# What a nanobody needs to hold the Arg14–Glu70 face of an actinobacterial AcpS

Target, holo-[acyl-carrier-protein] synthase (AcpS) from Actinomycetota: MQVVTGIDVVEVERFRTVLLRTPTLAERVFTEAERDSAKGRPAQLAGRFAVKEAALKALGVGIGAVPLRELEVVSDPSGAPRLELGPGARALADRRGWSSVSCSISHERSVAVAVVVALVV

Binder, the starting nanobody (VHH): QVKLQESGGGLVQPGGSLRLSCASSVPNLAYYALGWYRQAPGKQRELVAGIDIIFTTAYADSVKGRFTISRDDAKNTVFLQMNSLTTEDTAVYYCNAADVTEEPVAEYWGQGTQVTVSS

Computed backbone of the complex, before any changes:
Amino acid sequence: MQVVTGIDVVEVERFRTVLLRTPTLAERVFTEAERDSAKGRPAQLAGRFAVKEAALKALGVGIGAVPLRELEVVSDPSGAPRLELGPGARALADRRGWSSVSCSISHERSVAVAVVVALVV
Amino acid sequence: QVKLQESGGGLVQPGGSLRLSCASSVPNLAYYALGWYRQAPGKQRELVAGIDIIFTTAYADSVKGRFTISRDDAKNTVFLQMNSLTTEDTAVYYCNAADVTEEPVAEYWGQGTQVTVSS
């Protein structure tokens, strides 16, 4: 049994600027559930984006290996984030031997930080 | 059909600089993660530099501090500024674009441009 990890840091203002410049990007990157739970707040979307990037690093894959919407960040009843994998992402995780995955997000004024941890069997 | 066209390669002396460009015909480059890869004779193709949809960059250790990737989404172009070149940078350089918002991911490669660093 192994543990694999990924960590990513997103600068919130840069993220907000990108979304403003390309208004259609949010709906292509995030599911409706992700956008709804973020309540239109760029810092919240930035955190979810950081989870997606951290997940790619934990999977050990490069840019473009997995559709970003397939790395969905949902909230449990406590408000804690959970990573849900769409079909392609699930297939890749299964090939990597992932048996479970967890994530966490933290915010500091200018950045969002995310970590993804998976058990490999 | 999507096309990626690299340019800016050539022969340069050690310590010199080159700027590679990759023009794309994609409808909206903003959806794409972009990268430059290189392949030297007898070696595997390796990632040189990547830039994601929010402009976060990553570099191979061998090029950090010397190379800079950038993107101009309005002009559908990605660039690689290569400074302080050494003979070990000699390779064919390939542009890569992946639409990370599609299922399955739509990925495209250019045909490559030769960079030769020789005295």
């Amino acid at each position: 049994m192994q543990v694999v990890t990924g960590i990513d840091v997103v600068e919130v203002e840069r993220f907000r600027t990108v979304l403003l410049r390309t208004p259609t990007l949010a709906e292509r990157v995030f599911t409706e559930a992700e956008r709804d739970s973020a309540k239109g707040r760029p810092a919240q979307l930035a955190g979810r984006f950081a989870v997606k990037e951290a997940a790619l690093k934990a999977l050990g894959v490069g840019i473009g290996a997995v559709p970003l919407r397939e790395l969905e960040v949902v909230s449990d009843p406590s408000g804690a984030p959970r990573l849900e994998l769409g079909p392609g992402a699930r297939a890749l995780a299964d090939r990597r031997g992932w048996s479970s995955v967890s994530c966490s997000i933290s915010h500091e004024r200018s950045v969002a930080v995310a970590v993804v941890v998976a058990l490999v069997v | 059909q999507v096309k990626l066209q690299e340019s800016g390669g050539g022969l340069v002396q050690p310590g010199g600089s080159l700027r590679l460009s990759c023009a794309s015909s994609v409808p909206n480059l903003a959806y794409y993660a972009l990268g430059w890869y290189r392949q030297a004779p007898g070696k595997q193709r390796e990632l040189v530099a990547g830039i994601d949809i929010i402009f976060t960059t990553a570099y191979a250790d061998s090029v950090k501090g010397r190379f800079t990737i950038s993107r101009d989404d309005a002009k559908n172009t990605v660039f690689l500024q290569m400074n302080s070149l050494t003979t070990e940078d000699t390779a064919v350089y390939y542009c890569n674009a992946a639409d990370v918002t599609e299922e399955p991911v739509a990925e495209y490669w250019g045909q490559g441009t030769q960079v030769t660093v020789s005295s």

Residues are numbered sequentially along each chain as shown, not by an antibody scheme.

## The site

AcpS transfers the phosphopantetheine arm of coenzyme A onto acyl carrier protein. Nothing here was measured: both the complexes and the verdicts on binding came from computed structures and how favourable their interfaces looked.

The target offered the nanobody two kinds of surface. One was a greasy patch made by Val10, Phe15, Val18, Leu25 and Phe49, with Arg14, Arg28 and Glu53 around it. The other was the loop from Ile63 to Pro67, running into a helix that starts with Leu68, Arg69 and Glu70.

In the starting model, CDR1 of the binder lay near target Thr22 to Arg28, with Ala33 against Ile63. CDR2 put Ile53, Ile54 and Phe55 on the greasy patch. CDR3 reached Arg28 through Asp99 and Thr101, paired backbone to backbone with Leu68 through Val100, and covered the loop with Val105. Two binder acids sat near target acids: Asp52 by Glu53, and Glu103 by Glu70.

Each mutant below was built on the parent, meaning the best design at that point.

## CDR1 and CDR2 over the greasy patch

The first mutant was Y31E. Tyr31, in CDR1, hydrogen-bonded to target Thr24 and packed against Leu25 and Arg28. A glutamate there might have paired with Arg28, but predicted binding was greatly reduced, and the parent stayed. The model no longer placed the complex reliably, so no new contacts can be read. Probably the lost aromatic packing mattered more than a possible charge pair.

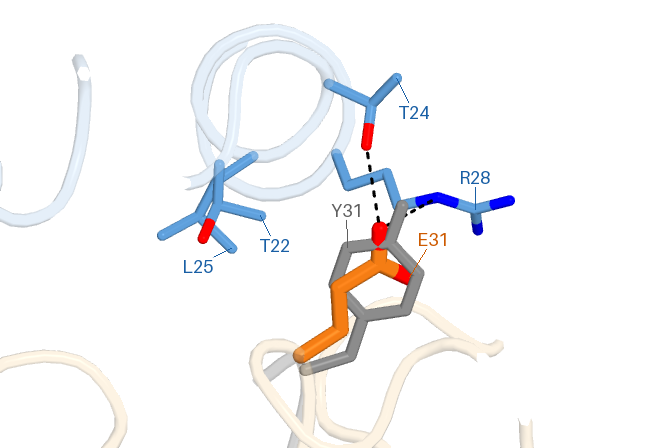
Y31E, with the old side chain in gray, the new one in orange and target residues Thr22, Thr24, Leu25 and Arg28 in blue. Each close-up shows one of several predicted models, with close polar atoms joined by dashes; some don't hold up in repeat predictions, and the text doesn't count them.

Next came I54L, in CDR2. Ile54 was buried among target Val10, Phe15, Val18 and Phe49, and leucine is an isomer of it, equal in size and greasiness. Predicted binding was nonetheless reduced, and the parent was kept. Leu54 touched the same four residues, and Tyr31 even picked up Thr22. The contact list doesn't explain the loss; the different branching of the side chain may have fitted the pocket less well.

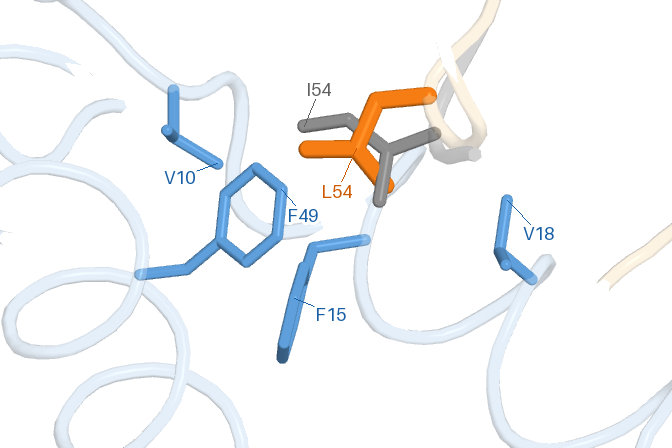
I54L beside target residues Val10, Phe15, Val18 and Phe49.

The third mutant carried two CDR2 replacements, D52A and I53T. Asp52 sat close to Glu53 of the target, like charge near like, while Ile53 packed on Leu25 and Phe49. Together the replacements were predicted to be severely damaging, so neither was carried forward. The interface could not be modelled with confidence. Swapping isoleucine for the smaller, more polar threonine plausibly hurt on a greasy patch, but the pair was never separated.

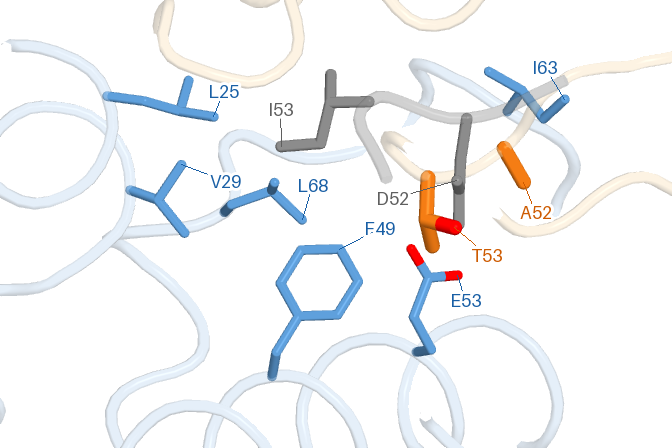
D52A and I53T laid onto the parent's pose, near target residues Leu25, Val29, Phe49, Glu53, Ile63 and Leu68.

Y31H returned to the tyrosine that touched Thr24, Leu25 and Arg28, this time keeping a ring. Predicted binding was reduced, though less drastically than with glutamate, and Tyr31 remained. His31 hydrogen-bonded to Arg28 and packed on it, but its contacts with Thr24 and Leu25 were gone. The likely reason is that histidine's smaller, more polar ring is a poor substitute against leucine.

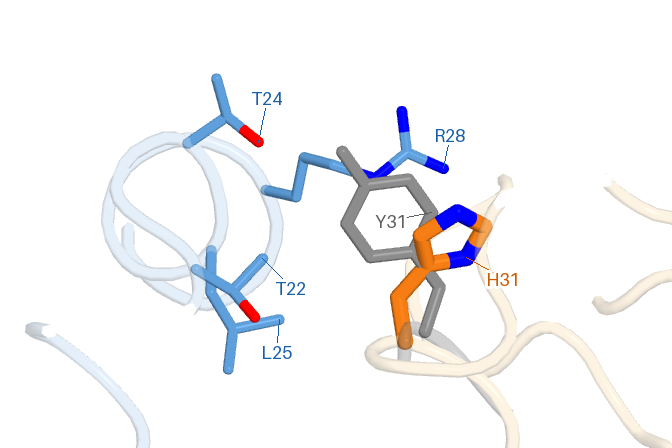
Y31H beside target residues Thr22, Thr24, Leu25 and Arg28.

## CDR3 along the Gly64–Glu70 stretch

The next mutant paired G50I in CDR2 with V105Q in CDR3. Gly50 had no lasting contact with the target; Val105 packed on Gly64, Val66 and Pro67. Predicted binding was reduced, and both original residues stayed. Ile50 still made no steady contact, while Gln105 held on to Gly64 alone. A polar side chain giving up greasy contacts is a reasonable suspect, although G50I can't be cleared.

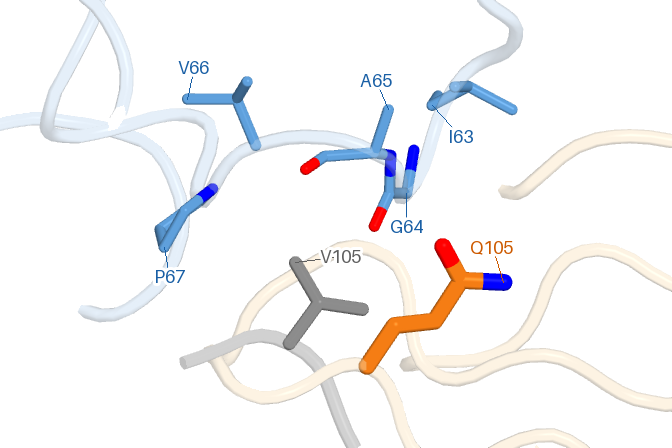
V105Q beside target residues Ile63, Gly64, Ala65, Val66 and Pro67.

E103I followed, also in CDR3. Glu103 packed on Pro67 while its charge sat close to that of target Glu70. This time predicted binding was improved, and Ile103 became part of the parent. It packed on Pro67, Arg69 and Glu70, and the backbone of neighbouring Thr101 gained a hydrogen bond to Arg69. Removing a like-charge clash while adding greasy surface probably accounts for the gain.

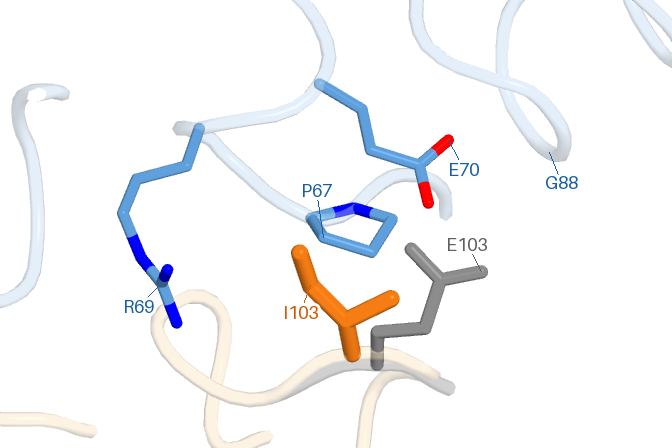
E103I beside target residues Pro67, Arg69, Glu70 and Gly88.

## The CDR1 edge and position 52

N28I lay at the rim of CDR1, where Asn28 did little more than graze target Thr22. For so marginal a position, the result was striking: the replacement was predicted to be severely damaging, and Asn28 stayed. Ile28 made no steady contact, and losses appeared elsewhere: Tyr31's hydrogen bond to Thr24, Ile53's packing on Leu25 and Ile103's packing on Arg69. The contacts show that the binder's grip loosened, but not why.

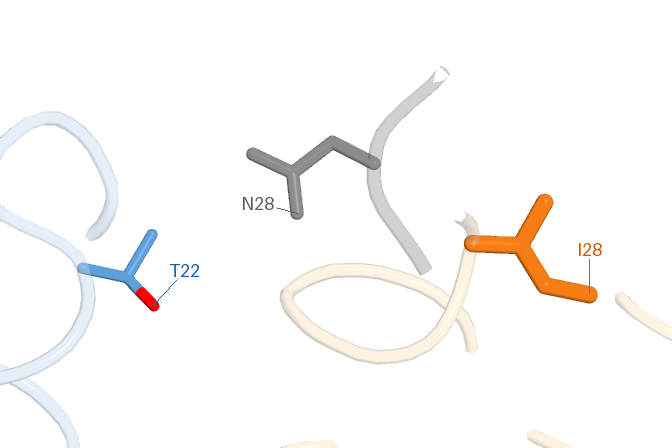
N28I beside target residue Thr22.

A30N also faced Thr22, which the small Ala30 packed against. Asparagine offered a chance to add a hydrogen bond. Predicted binding was reduced, and Ala30 was retained. Asn30 did form that hydrogen bond and kept the packing, so the local contacts don't explain the result. One possibility is that burying a larger polar group cost more than the bond returned.

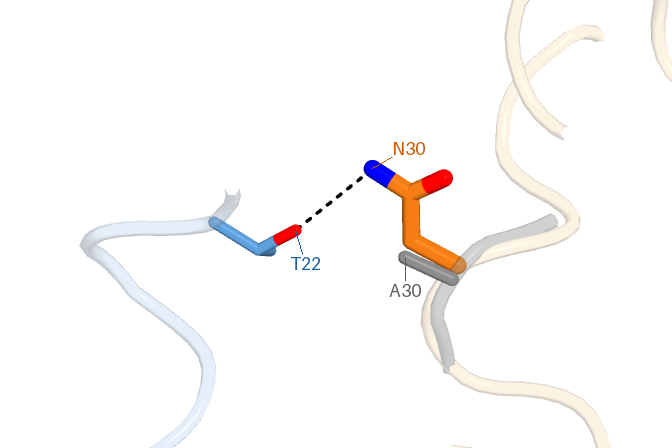
A30N beside target residue Thr22.

The next mutant joined D52L to I103Q. Asp52 still sat near Glu53, and Ile103 was packing on Pro67, Arg69 and Glu70. Predicted binding was greatly reduced, and neither replacement was kept. Leu52 packed on Glu53 and Ile63, Tyr31 gained Thr22 and Val100 gained Gly64. Against that, Gln103 lost Arg69, Phe55 lost Val18 and the Thr101 backbone lost its bond to Arg69. Trading greasy Ile103 for a polar side chain may have contributed, but the two effects can't be split.

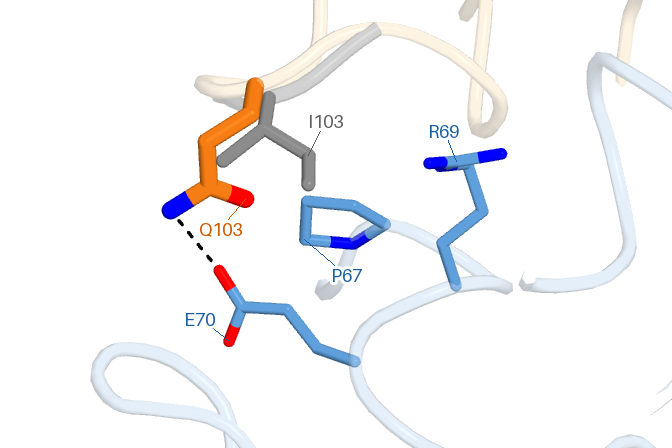
I103Q beside target residues Pro67, Arg69 and Glu70.

D52Y tested position 52 on its own, replacing the aspartate near Glu53 with a large neutral aromatic. Predicted binding was reduced, and Asp52 stayed. Tyr52 packed on Ile63, and again Tyr31 reached Thr22 and Val100 reached Gly64. Since contacts were gained and a like charge removed, the list doesn't explain the loss. Tyrosine's bulk is the simplest suspect.

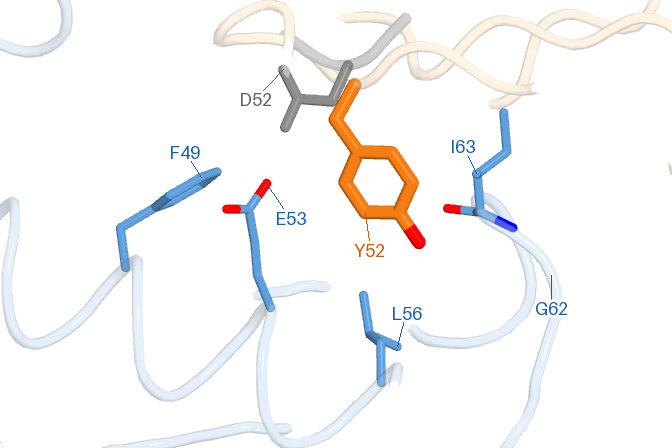
D52Y beside target residues Phe49, Glu53, Leu56, Gly62 and Ile63.

## Thr101 opposite Arg28

Thr101, in CDR3, hydrogen-bonded to target Arg28 and packed on it, while its backbone bonded to Arg69. T101E put an acid between those two arginines, which looks attractive on paper. It was predicted to be severely damaging, and Thr101 stayed. No trustworthy placement came out of the model, so there are no new contacts to discuss. Glutamate is longer than threonine, and the spot may simply lack room for it.

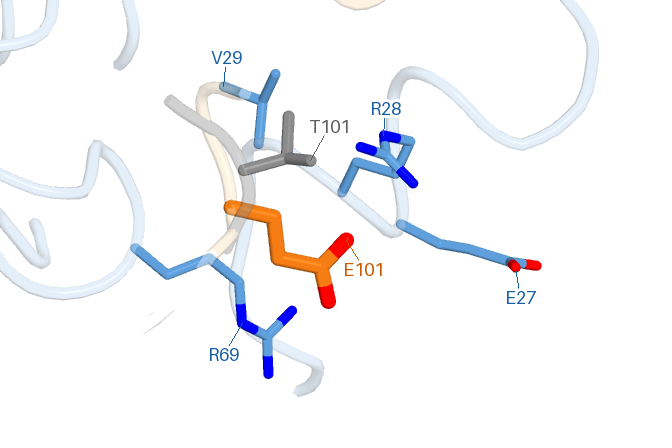
T101E beside target residues Glu27, Arg28, Val29 and Arg69.

A double mutant then combined Y31W with T101Q. Tyr31 still had its contacts with Thr24, Leu25 and Arg28, and Thr101 its bonds to Arg28 and Arg69. Predicted binding was greatly reduced, and both parent residues were kept. Once more the modelled interface was too uncertain to read. Both new side chains are larger than the old ones, so crowding is plausible, but either could be to blame.

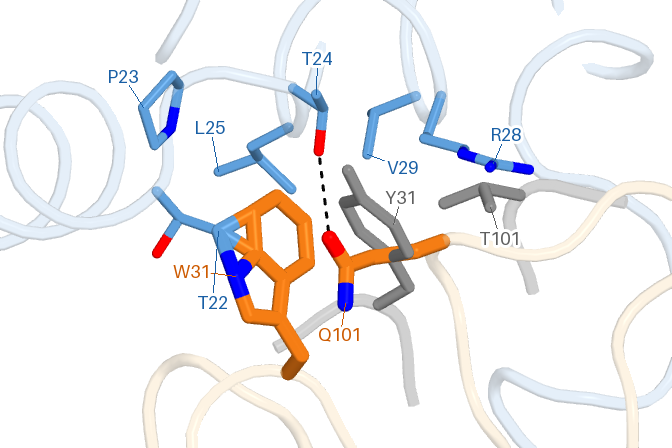
Y31W and T101Q beside target residues Thr22, Pro23, Thr24, Leu25, Arg28 and Val29.

T101W replaced the same threonine, with its Arg28 and Arg69 contacts, by the largest side chain available. The outcome was another large predicted loss, and the parent was unchanged. Here too the model settled on no dependable pose. Size is again the likeliest problem.

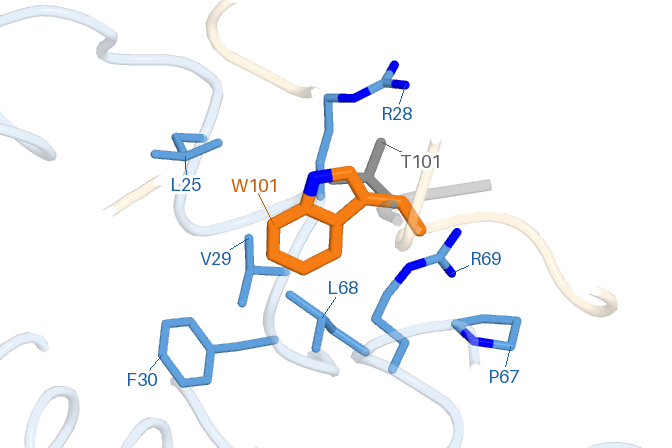
T101W laid onto the parent's pose, near target residues Leu25, Arg28, Val29, Phe30, Pro67, Leu68 and Arg69.

## The tip of CDR2 and its neighbours

F55G removed an entire aromatic side chain from CDR2. Phe55 packed on target Val18 and nothing else. Predicted binding was improved, and Gly55 joined Ile103 in the parent. Gly55 itself hardly met the target, coming only near Arg14. Instead, Asp52 gained packing on Ile63, and Ala98 and Val100 gained Gly64, while Val105 gave Gly64 up. Perhaps losing the bulky ring let the neighbouring parts of the binder settle more closely.

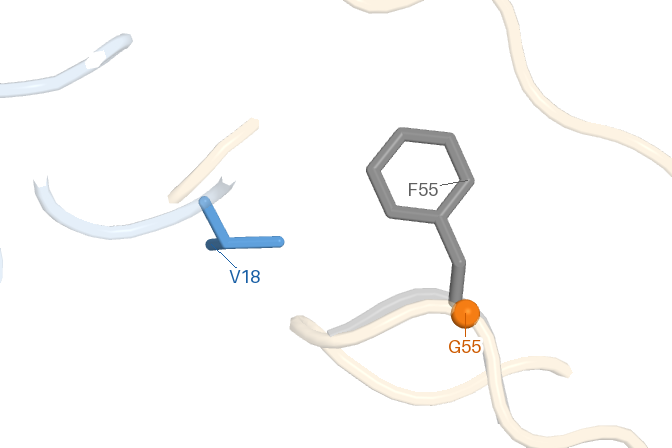
F55G beside target residue Val18.

The next mutant combined Y31F with T56S. Tyr31 had its hydrogen bond to Thr24 and its packing on Leu25 and Arg28; Thr56, in CDR2, hydrogen-bonded to Arg14. Predicted binding was essentially unchanged, so the parent was not replaced. Phe31 lost the bond to Thr24 but packed on Thr22, Leu25 and Arg28, and Ser56 kept the bond to Arg14. The pair was tolerated, presumably because the aromatic packing and the hydroxyl at position 56 both survived.

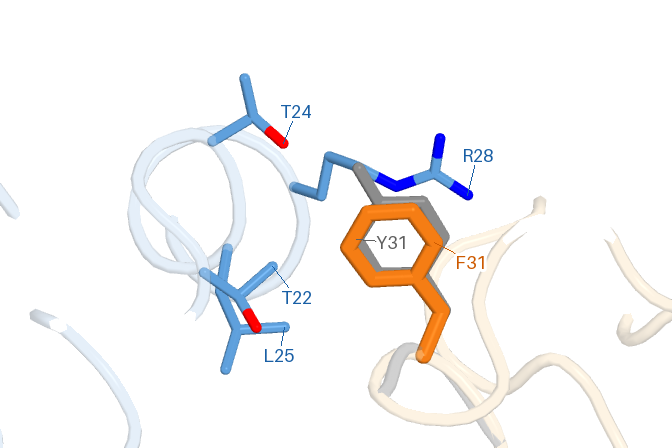
Y31F beside target residues Thr22, Thr24, Leu25 and Arg28.

Y31F then reappeared, this time with D52N. Tyr31's contacts were as before, and Asp52 packed on Ile63 while still lying near Glu53. The combination was predicted to be advantageous, and both replacements entered the parent. Phe31 packed on Thr22, Leu25 and Arg28; Asn52 kept Ile63 and hydrogen-bonded to Glu53. Turning a like-charge contact into a neutral hydrogen bond is the likely source of the gain, though D52N was never tried alone.

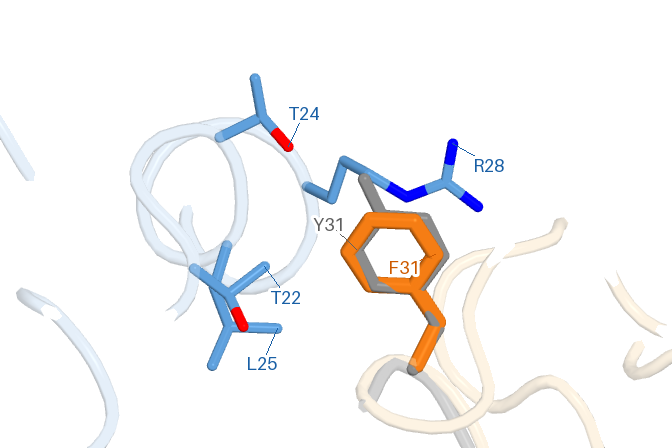
Y31F, from the mutant that also carried D52N, beside target residues Thr22, Thr24, Leu25 and Arg28.

## The outer part of CDR3

V105R exchanged a small greasy residue, packed on Val66 and Pro67, for a long charged one. Predicted binding was about the same, and Val105 stayed. Arg105 hydrogen-bonded to the backbone of Gly64 and Ala65 and packed on Ala65 and Pro67, but Asn52 lost its bond to Glu53. Gains and losses may have roughly cancelled.

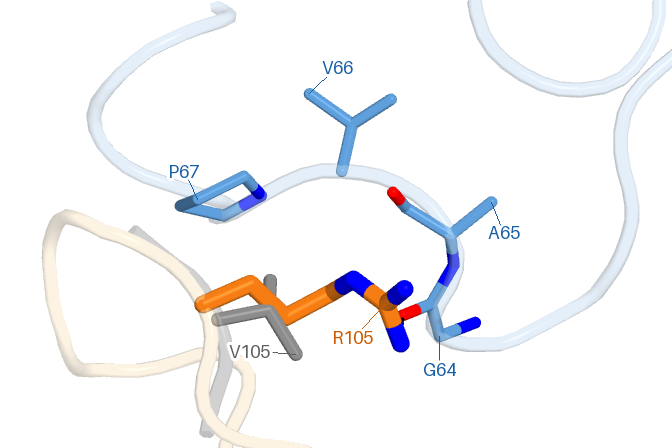
V105R beside target residues Gly64, Ala65, Val66 and Pro67.

E102L took away an acid that formed a salt bridge with Arg28. Predicted binding hardly moved, and Glu102 was kept. Leu102 only skimmed Arg28 and Pro67. Asp99 also forms a salt bridge with Arg28 in the parent, which may be why the second acid could be spared.

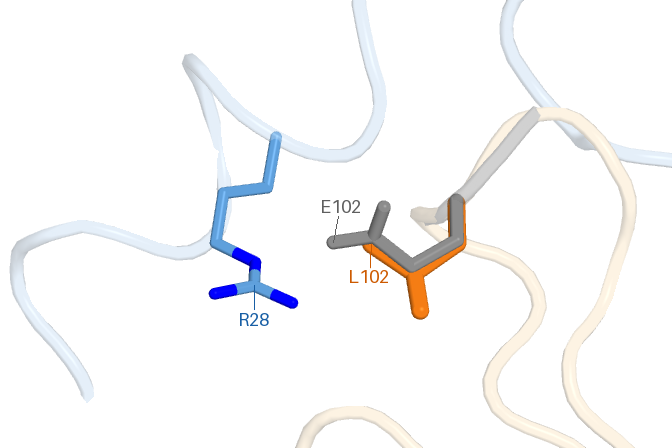
E102L beside target residue Arg28.

## The complex as a whole

The best design carried Y31F, D52N, F55G and E103I, and its predicted binding was far better than the starting nanobody's: QVKLQESGGGLVQPGGSLRLSCASSVPNLAFYALGWYRQAPGKQRELVAGINIIGTTAYADSVKGRFTISRDDAKNTVFLQMNSLTTEDTAVYYCNAADVTEIPVAEYWGQGTQVTVSS

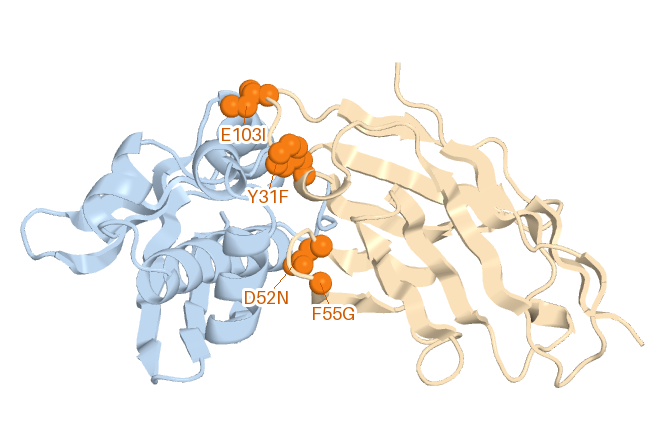
The whole final complex, with the target in pale blue, the binder in pale orange and the side chains that differ from the start as orange spheres.

## What this target wants from a binder

The predictions favored a greasy, closely fitted centre. Position 54 should be isoleucine, set among Val10, Phe15, Val18 and Phe49; even leucine was worse. Position 31 needs an aromatic ring over Leu25 and Arg28. Phenylalanine served in both of its pairings, whereas glutamate and histidine lost ground and tryptophan failed alongside T101Q. Isoleucine at 53 is the safer choice, since threonine was tried only together with D52A.

Near the target's acids, the predictions favored dropping the binder's own negative charges. Isoleucine at 103 suited Pro67, Arg69 and Glu70. Asparagine at 52 looked best beside Glu53, with the caveat that it arrived with Y31F. Neutrality alone was not enough at 52: tyrosine was worse, and alanine and leucine did badly in double mutants.

Around Arg28, threonine at 101 is best left alone, as glutamate and tryptophan were both heavily penalized. Asp99 kept its salt bridge throughout the final model but was never varied, while the acid at 102 seemed optional.

Some positions reward restraint. Glycine at 55 beat phenylalanine, alanine at 30 beat asparagine, and Asn28 should stay despite its slight contact. Position 105 accepted valine or arginine, with glutamine doubtful because it came with G50I. The broader lesson is that an extra contact in a model is not automatically a gain: A30N and D52Y both added some, and both were predicted to bind less well.